The target is the S4 RNA-binding domain of tyrosine--tRNA ligase from Limosilactobacillus reuteri: ENIIIWLTDNGIEPSRRQARQDVSSGAIRINGEKVDDVDAEIDPQAHFAGKFVIVRKGKKHYYLARVK

The starting binder is a nanobody (VHH): EVQLVESGGGVVQPGGSLRLSCAASGFTFSDNIMYWYRQAAGIERELIASITSDGDAGYVDSVKGRFTISRDNSENTMYLQMNSLRAEDTGLYYCAKTEIKRRGRRGVLRVYMYWGQGTLVTVSS

The site centres on a target strand running from H61 to R66, with both chains numbered sequentially, not by an antibody scheme. In the binder's CDR3, L109 and V111 pair backbones with target L64 and Y62, V108 sits among target N10, I12, Y63 and A65, and R106 forms a salt bridge with target D9. Binder I33, Y35 and S50 gather around target F52, while binder E44 pairs with target R29 and R56. All structures and binding changes here are computational predictions, not observations.

Problem 1. How does A57D/G58V/G107L compare with the starting design?

Solution. It ranks worse. In CDR2, A57 has no stable contact and G58 only grazes target F48, while G107 in CDR3 brushes target L64. The variant cannot be placed reliably on the target. Larger side chains may crowd the glycine positions or restrict the backbone, but no single replacement can be blamed. The starting design remains the running best.

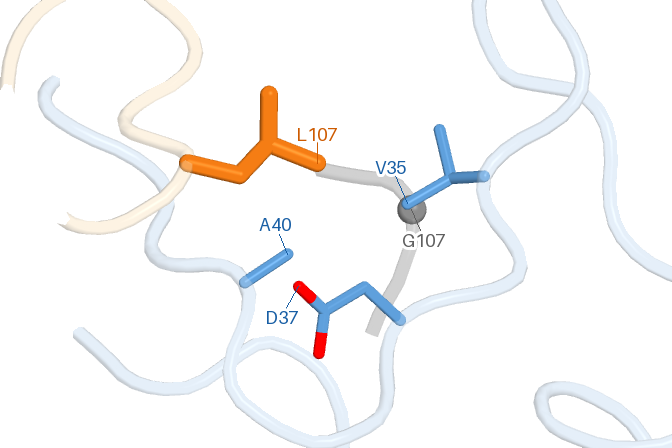
G107L is shown near target V35, D37 and A40, with the old binder laid onto the new pose, the old side chain gray, the new one orange and target residues blue. Here and below, any dashes link polar atoms that lie close in one sampled model; the description keeps to bonds found in a majority of the models.

Problem 2. What does Y35D/R106D do?

Solution. The variant is expected to be a much weaker binder and is dropped. Binder Y35 in CDR1 rests against target F52 and I54, and binder R106 pairs with target D9. The new pose is uncertain, but both replacements look unsuitable: one brings a charge to a hydrophobic patch, and the other sets an acid beside an acid.

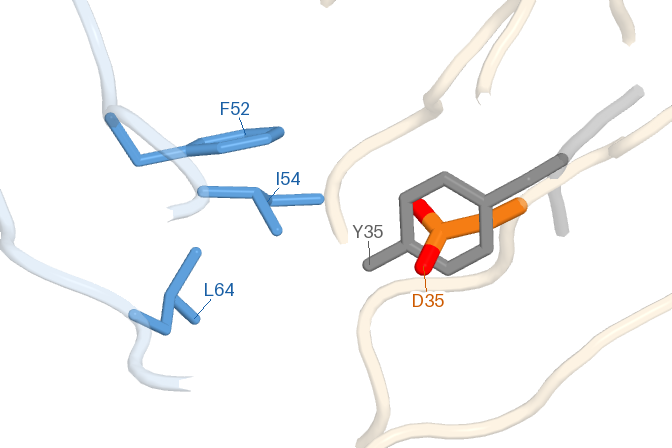
Y35D is shown with target F52, I54 and L64.

Problem 3. How does R105Y fare in CDR3?

Solution. It ranks about the same and is not kept. The arginine hydrogen-bonds to the backbone of target T8, whereas the tyrosine lies against target D9 and N10. Binder R106 loses its salt bridge to target D9, while binder D54 gains one to target K51. The gains and losses plausibly cancel.

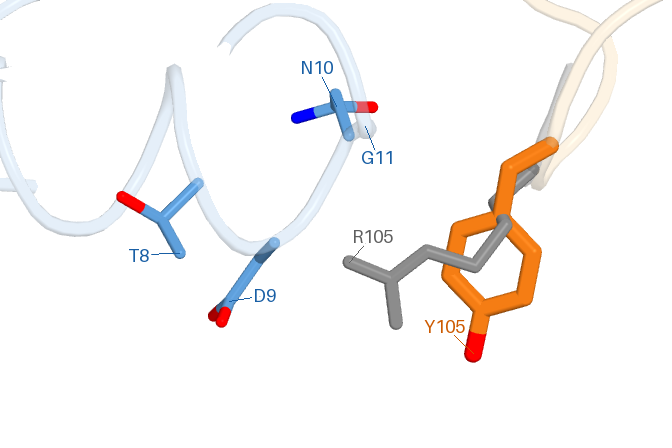
R105Y appears beside target T8, D9, N10 and G11.

Problem 4. What follows from T52Y in CDR2?

Solution. It outperforms the starting design in silico and becomes the running best. The threonine makes no lasting contact, but the tyrosine reaches target K51 and F52 and hydrogen-bonds to the latter's backbone. A longer side chain probably covers surface that threonine cannot reach. Elsewhere, binder D54 pairs with target K51, and binder L47 and T98 meet target G32 and L64, respectively.

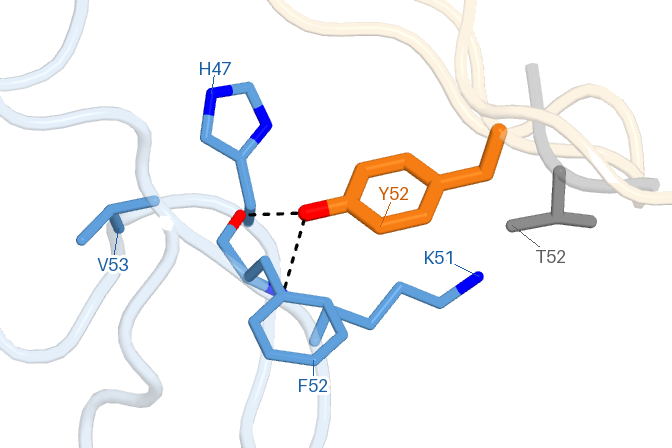
T52Y is drawn with target H47, K51, F52 and V53.

Problem 5. Where does D54Y/R110L stand against the running best?

Solution. It ranks far worse and is discarded. Tyrosine cannot reproduce the salt bridge from D54 in CDR2 to target K51. R110 in CDR3 leans on target Y63 and hydrogen-bonds to target H61, a bond that a leucine side chain cannot make. Either loss could matter, though there is no dependable pose to check.

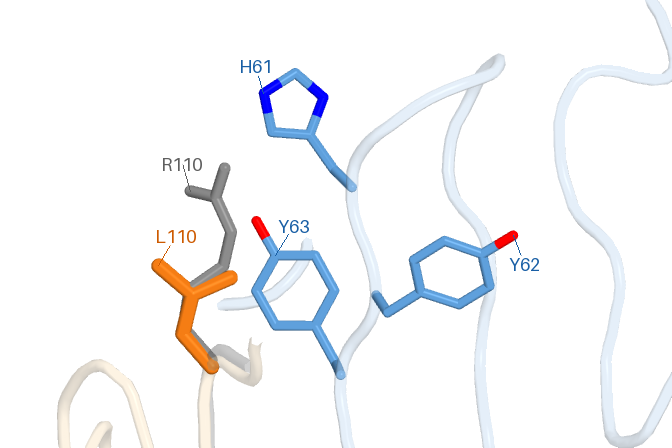
R110L is shown with target H61, Y62 and Y63.

Problem 6. What is the effect of E99D/L109Y in CDR3?

Solution. The pair underperforms heavily in silico and is not carried forward. Neither acid at binder position 99 holds a target contact. Binder Y109 keeps the backbone bond to target L64 but trades the leucine's packing against target F52 and L64 for contact with target R66. The pose shifts, and binder Y52 loses its hydrogen bond to target F52. This trial cannot say which replacement causes the shift.

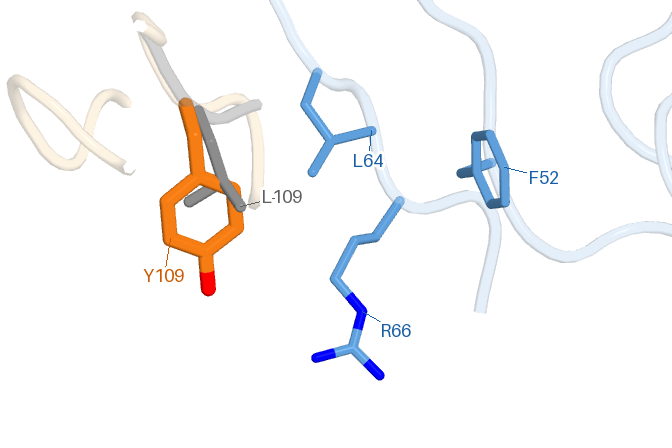
L109Y appears with target F52, L64 and R66.

Problem 7. How does the design respond to G58N/V108Q?

Solution. A much weaker binder is expected, so the running best stands. G58 in CDR2 has no regular partner, but V108 in CDR3 nestles among target N10, I12, Y63 and A65. A polar amide may suit that largely hydrophobic pocket poorly. The variant has no trustworthy pose, however, and losing the glycine could also contribute.

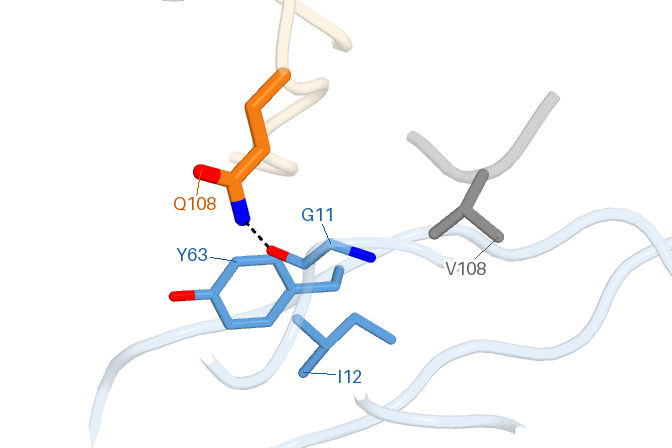
V108Q is shown with target G11, I12 and Y63, the old binder laid onto the new pose.

Problem 8. What happens with T98V/R102G/R106K, all in CDR3?

Solution. The variant ranks far worse and is set aside. Beforehand, binder T98 touches target L64, binder R102 has no persistent contact, and binder R106 lies along target D9 and N10, salt-bridging the former. Lysine keeps the charge, yet no reliable pose emerges. Arginine's shape may matter, or the new glycine may loosen the loop.

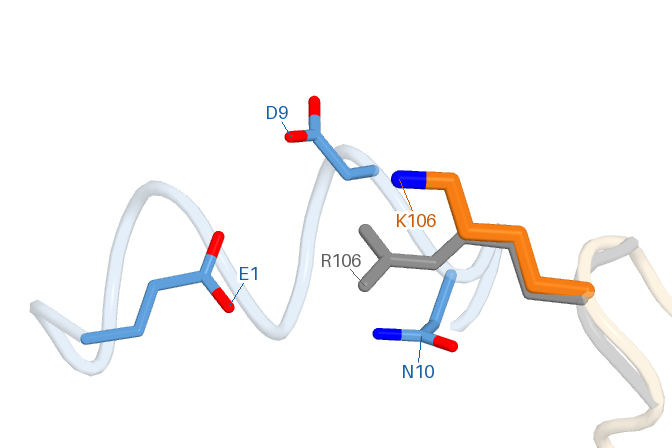
R106K is drawn near target E1, D9 and N10.

Problem 9. What does R105N do alone?

Solution. It underperforms by a wide margin in silico, so the arginine stays. Binder R105 hydrogen-bonds to the backbone of target T8, and the variant's contacts cannot be assigned with confidence. Since tyrosine gives up that bond at no evident cost in trial 3, the likelier explanation is asparagine's smaller size or its influence on loop shape.

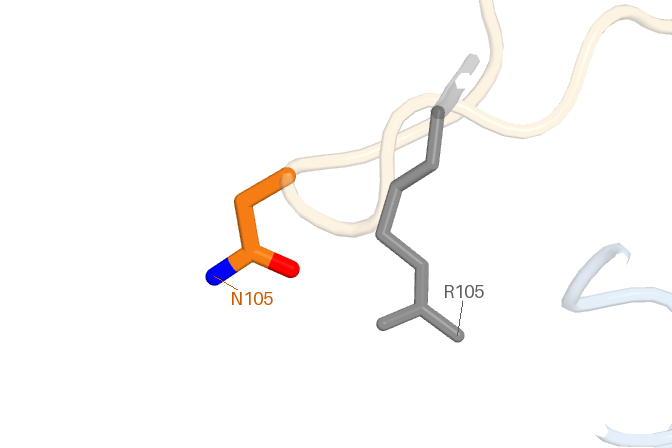
R105N is shown with the old binder laid onto the new pose.

Problem 10. How does R106Y/R110M compare?

Solution. It is expected to be a far weaker binder and is rejected. The replacements remove the CDR3 arginines that salt-bridge target D9 and hydrogen-bond to target H61. Neutral side chains may substitute poorly, but the pose is unresolved and the two effects cannot be separated.

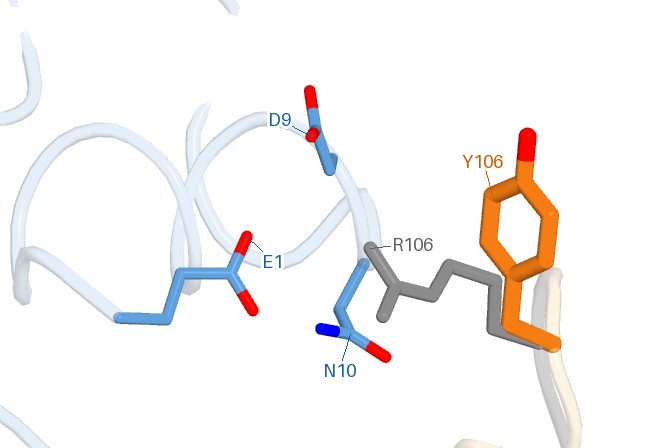
R106Y appears with target E1, D9 and N10.

Problem 11. What comes of G104V/L109Y in CDR3?

Solution. It ranks far better and becomes the running best. Where the glycine has no stable contact, binder V104 rests against target G11 and Y63. Binder Y109 keeps the backbone bond to target L64 but loses the leucine's packing. Binder G107 gains a backbone bond with target R66 and binder R105 settles against target N10 and G11, while binder R106 leaves target D9 and N10.

Added hydrophobic contact and longer strand pairing may outweigh the lost salt bridge. Trial 6 makes L109Y in the same background, so the contrast points to its companions: G104V helps, E99D hurts, or both.

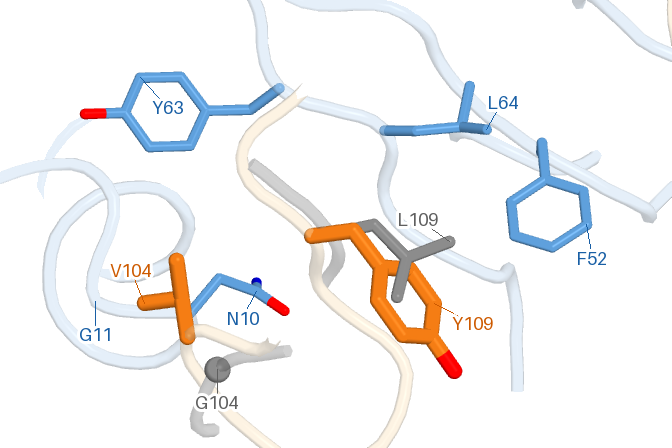
L109Y and G104V are shown with target N10, G11, F52, Y63 and L64.

Problem 12. How does Y52L fare in CDR2?

Solution. It performs about equally in silico, and the tyrosine is retained. Leucine still covers target K51 and F52, but gives up contact with target F48 and the hydrogen bond to the target backbone. Binder Y35 and S50 gain contact with target F52, while binder D54 loses its salt bridge. Packing therefore seems more important at this position than the hydrogen bond.

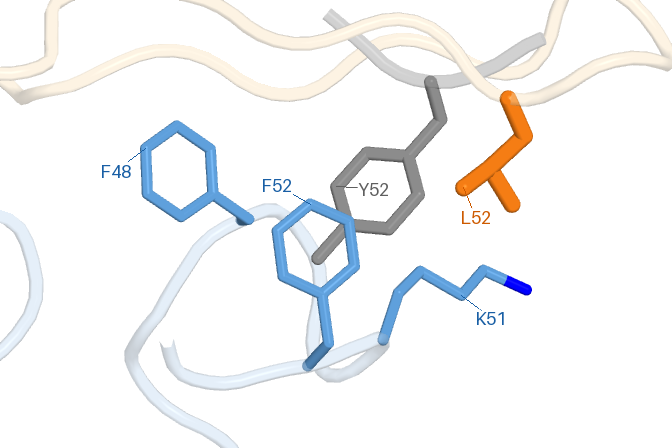
Y52L is drawn with target F48, K51 and F52.

Problem 13. What is the result of D31S/D56S/T98V?

Solution. The ranking is essentially unchanged, and none of the three is kept from this trial. Binder position 31 in CDR1 has no settled contact either way, and position 98 in CDR3 only skims target I54 and L64 before and after. In CDR2, S56 exchanges a salt bridge with target K51 for a hydrogen bond, which may be an adequate substitute.

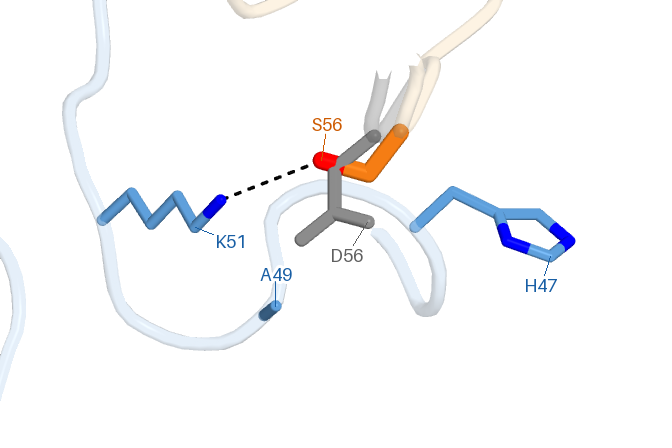
D56S appears beside target H47, A49 and K51.

Problem 14. Where does N32S/D56S/I100F stand?

Solution. It is expected to be a stronger binder and takes over as the running best. Binder positions 32 in CDR1 and 100 in CDR3 make no consistent target contact before or after, and S56 only brushes target K51 in place of the salt bridge. Binder Y109 gains packing against target F52. An indirect effect on the loops is possible, but the replaced residues' contacts do not explain the gain.

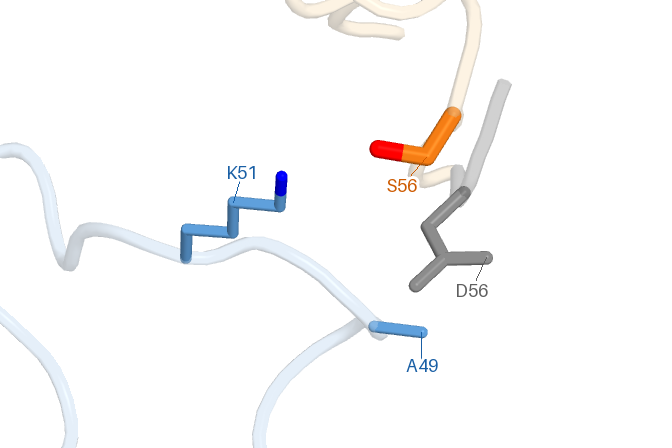
D56S is shown with target A49 and K51.

Problem 15. What does V104L/R105S/R110L do in CDR3?

Solution. It underperforms sharply in silico and is dropped. Binder L104 stays on target Y63 but touches target I12 instead of G11. Binder S105 hydrogen-bonds to target N10 and loses target G11, while binder L110 keeps target Y63 but loses target H61. Framework E44 also loses its salt bridge to target R29. The short residue at 105 and the leucine at 110 echo trials 9 and 5, making both plausible causes.

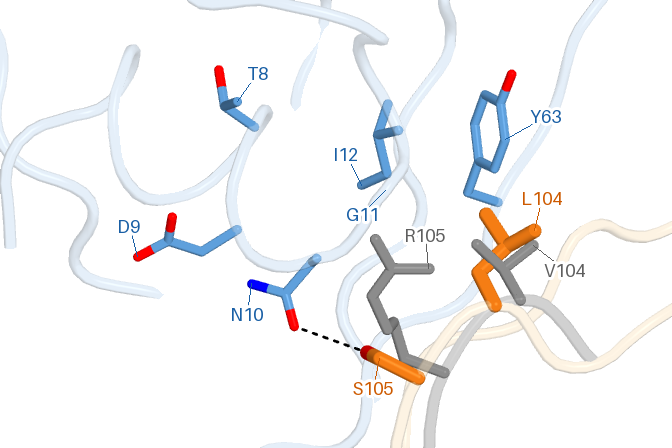
V104L and R105S are drawn with target T8, D9, N10, G11, I12 and Y63.

Problem 16. How does R105L/V108W/R110Y compare?

Solution. It ranks worse, leaving the running best in place. Within CDR3, L105 and Y110 preserve the arginines' contacts. Binder W108 keeps the valine's partners, hydrogen-bonds to target N10 and also reaches target W6, V53, V55, Y63 and L64. However, binder E44 and D54 lose their salt bridges to target R29 and K51, and binder L47 leaves target F48. The bulky ring may gain local contact by unsettling the wider interface, although its effect is not isolated.

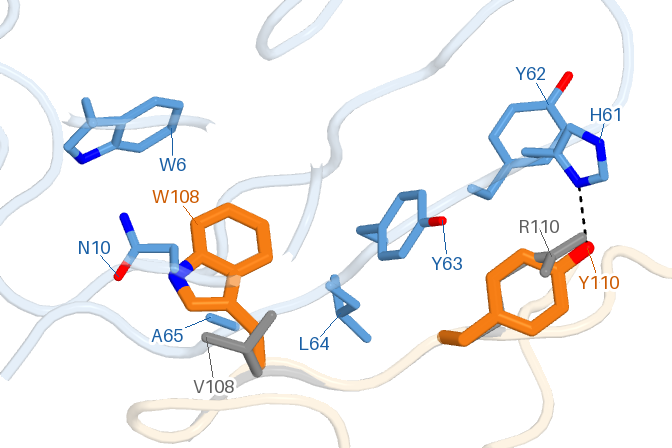
V108W and R110Y appear with target W6, N10 and H61 through A65.

The best design overall comes from trial 14. It carries N32S/T52Y/D56S/I100F/G104V/L109Y, has a confidently predicted interface and ranks far better than the start.

Its sequence is: EVQLVESGGGVVQPGGSLRLSCAASGFTFSDSIMYWYRQAAGIERELIASIYSDGSAGYVDSVKGRFTISRDNSENTMYLQMNSLRAEDTGLYYCAKTEFKRRVRRGVYRVYMYWGQGTLVTVSS

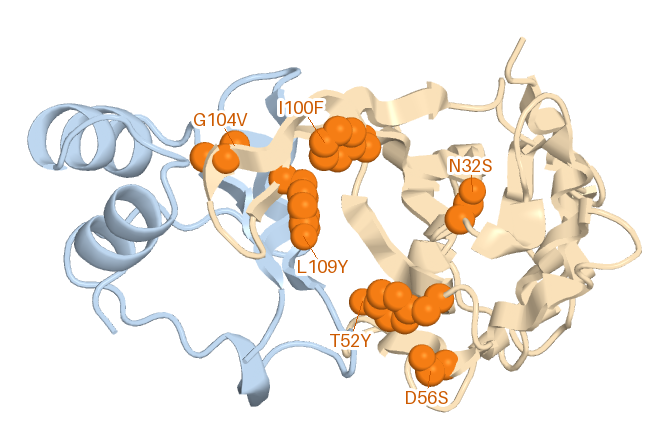
The whole final complex is shown with the target pale blue, the binder pale orange and the side chains that differ from the start as orange spheres.

Against this target, the predictions favor a CDR3 that extends the target's sheet, with binder positions 107, 109 and 111 pairing backbones with target R66, L64 and Y62. The preferred design has compact hydrophobic valines at binder 104, against target G11 and Y63, and at binder 108, against target N10, I12 and A65. Binder 105 appears to need a large side chain such as arginine or tyrosine, and binder 110 one that can hydrogen-bond to target H61.

Around target K51, F52 and I54, the predictions favor hydrophobic cover: tyrosine or leucine at binder 52, supported by I33 and Y35. Acids complete the interface, with binder E44 facing target R29 and R56 and binder D54 facing target K51, while the acid at binder 56 seems dispensable.

The clearest replacement to avoid is R105N. Others are suspect only from combined trials: a charge at binder 35, glutamine or tryptophan at 108, leucine or methionine at 110, E99D, and replacement of G58, G107 or R106. Extra contacts at one position do not ensure stronger predicted binding when the rest of the interface loses its fit.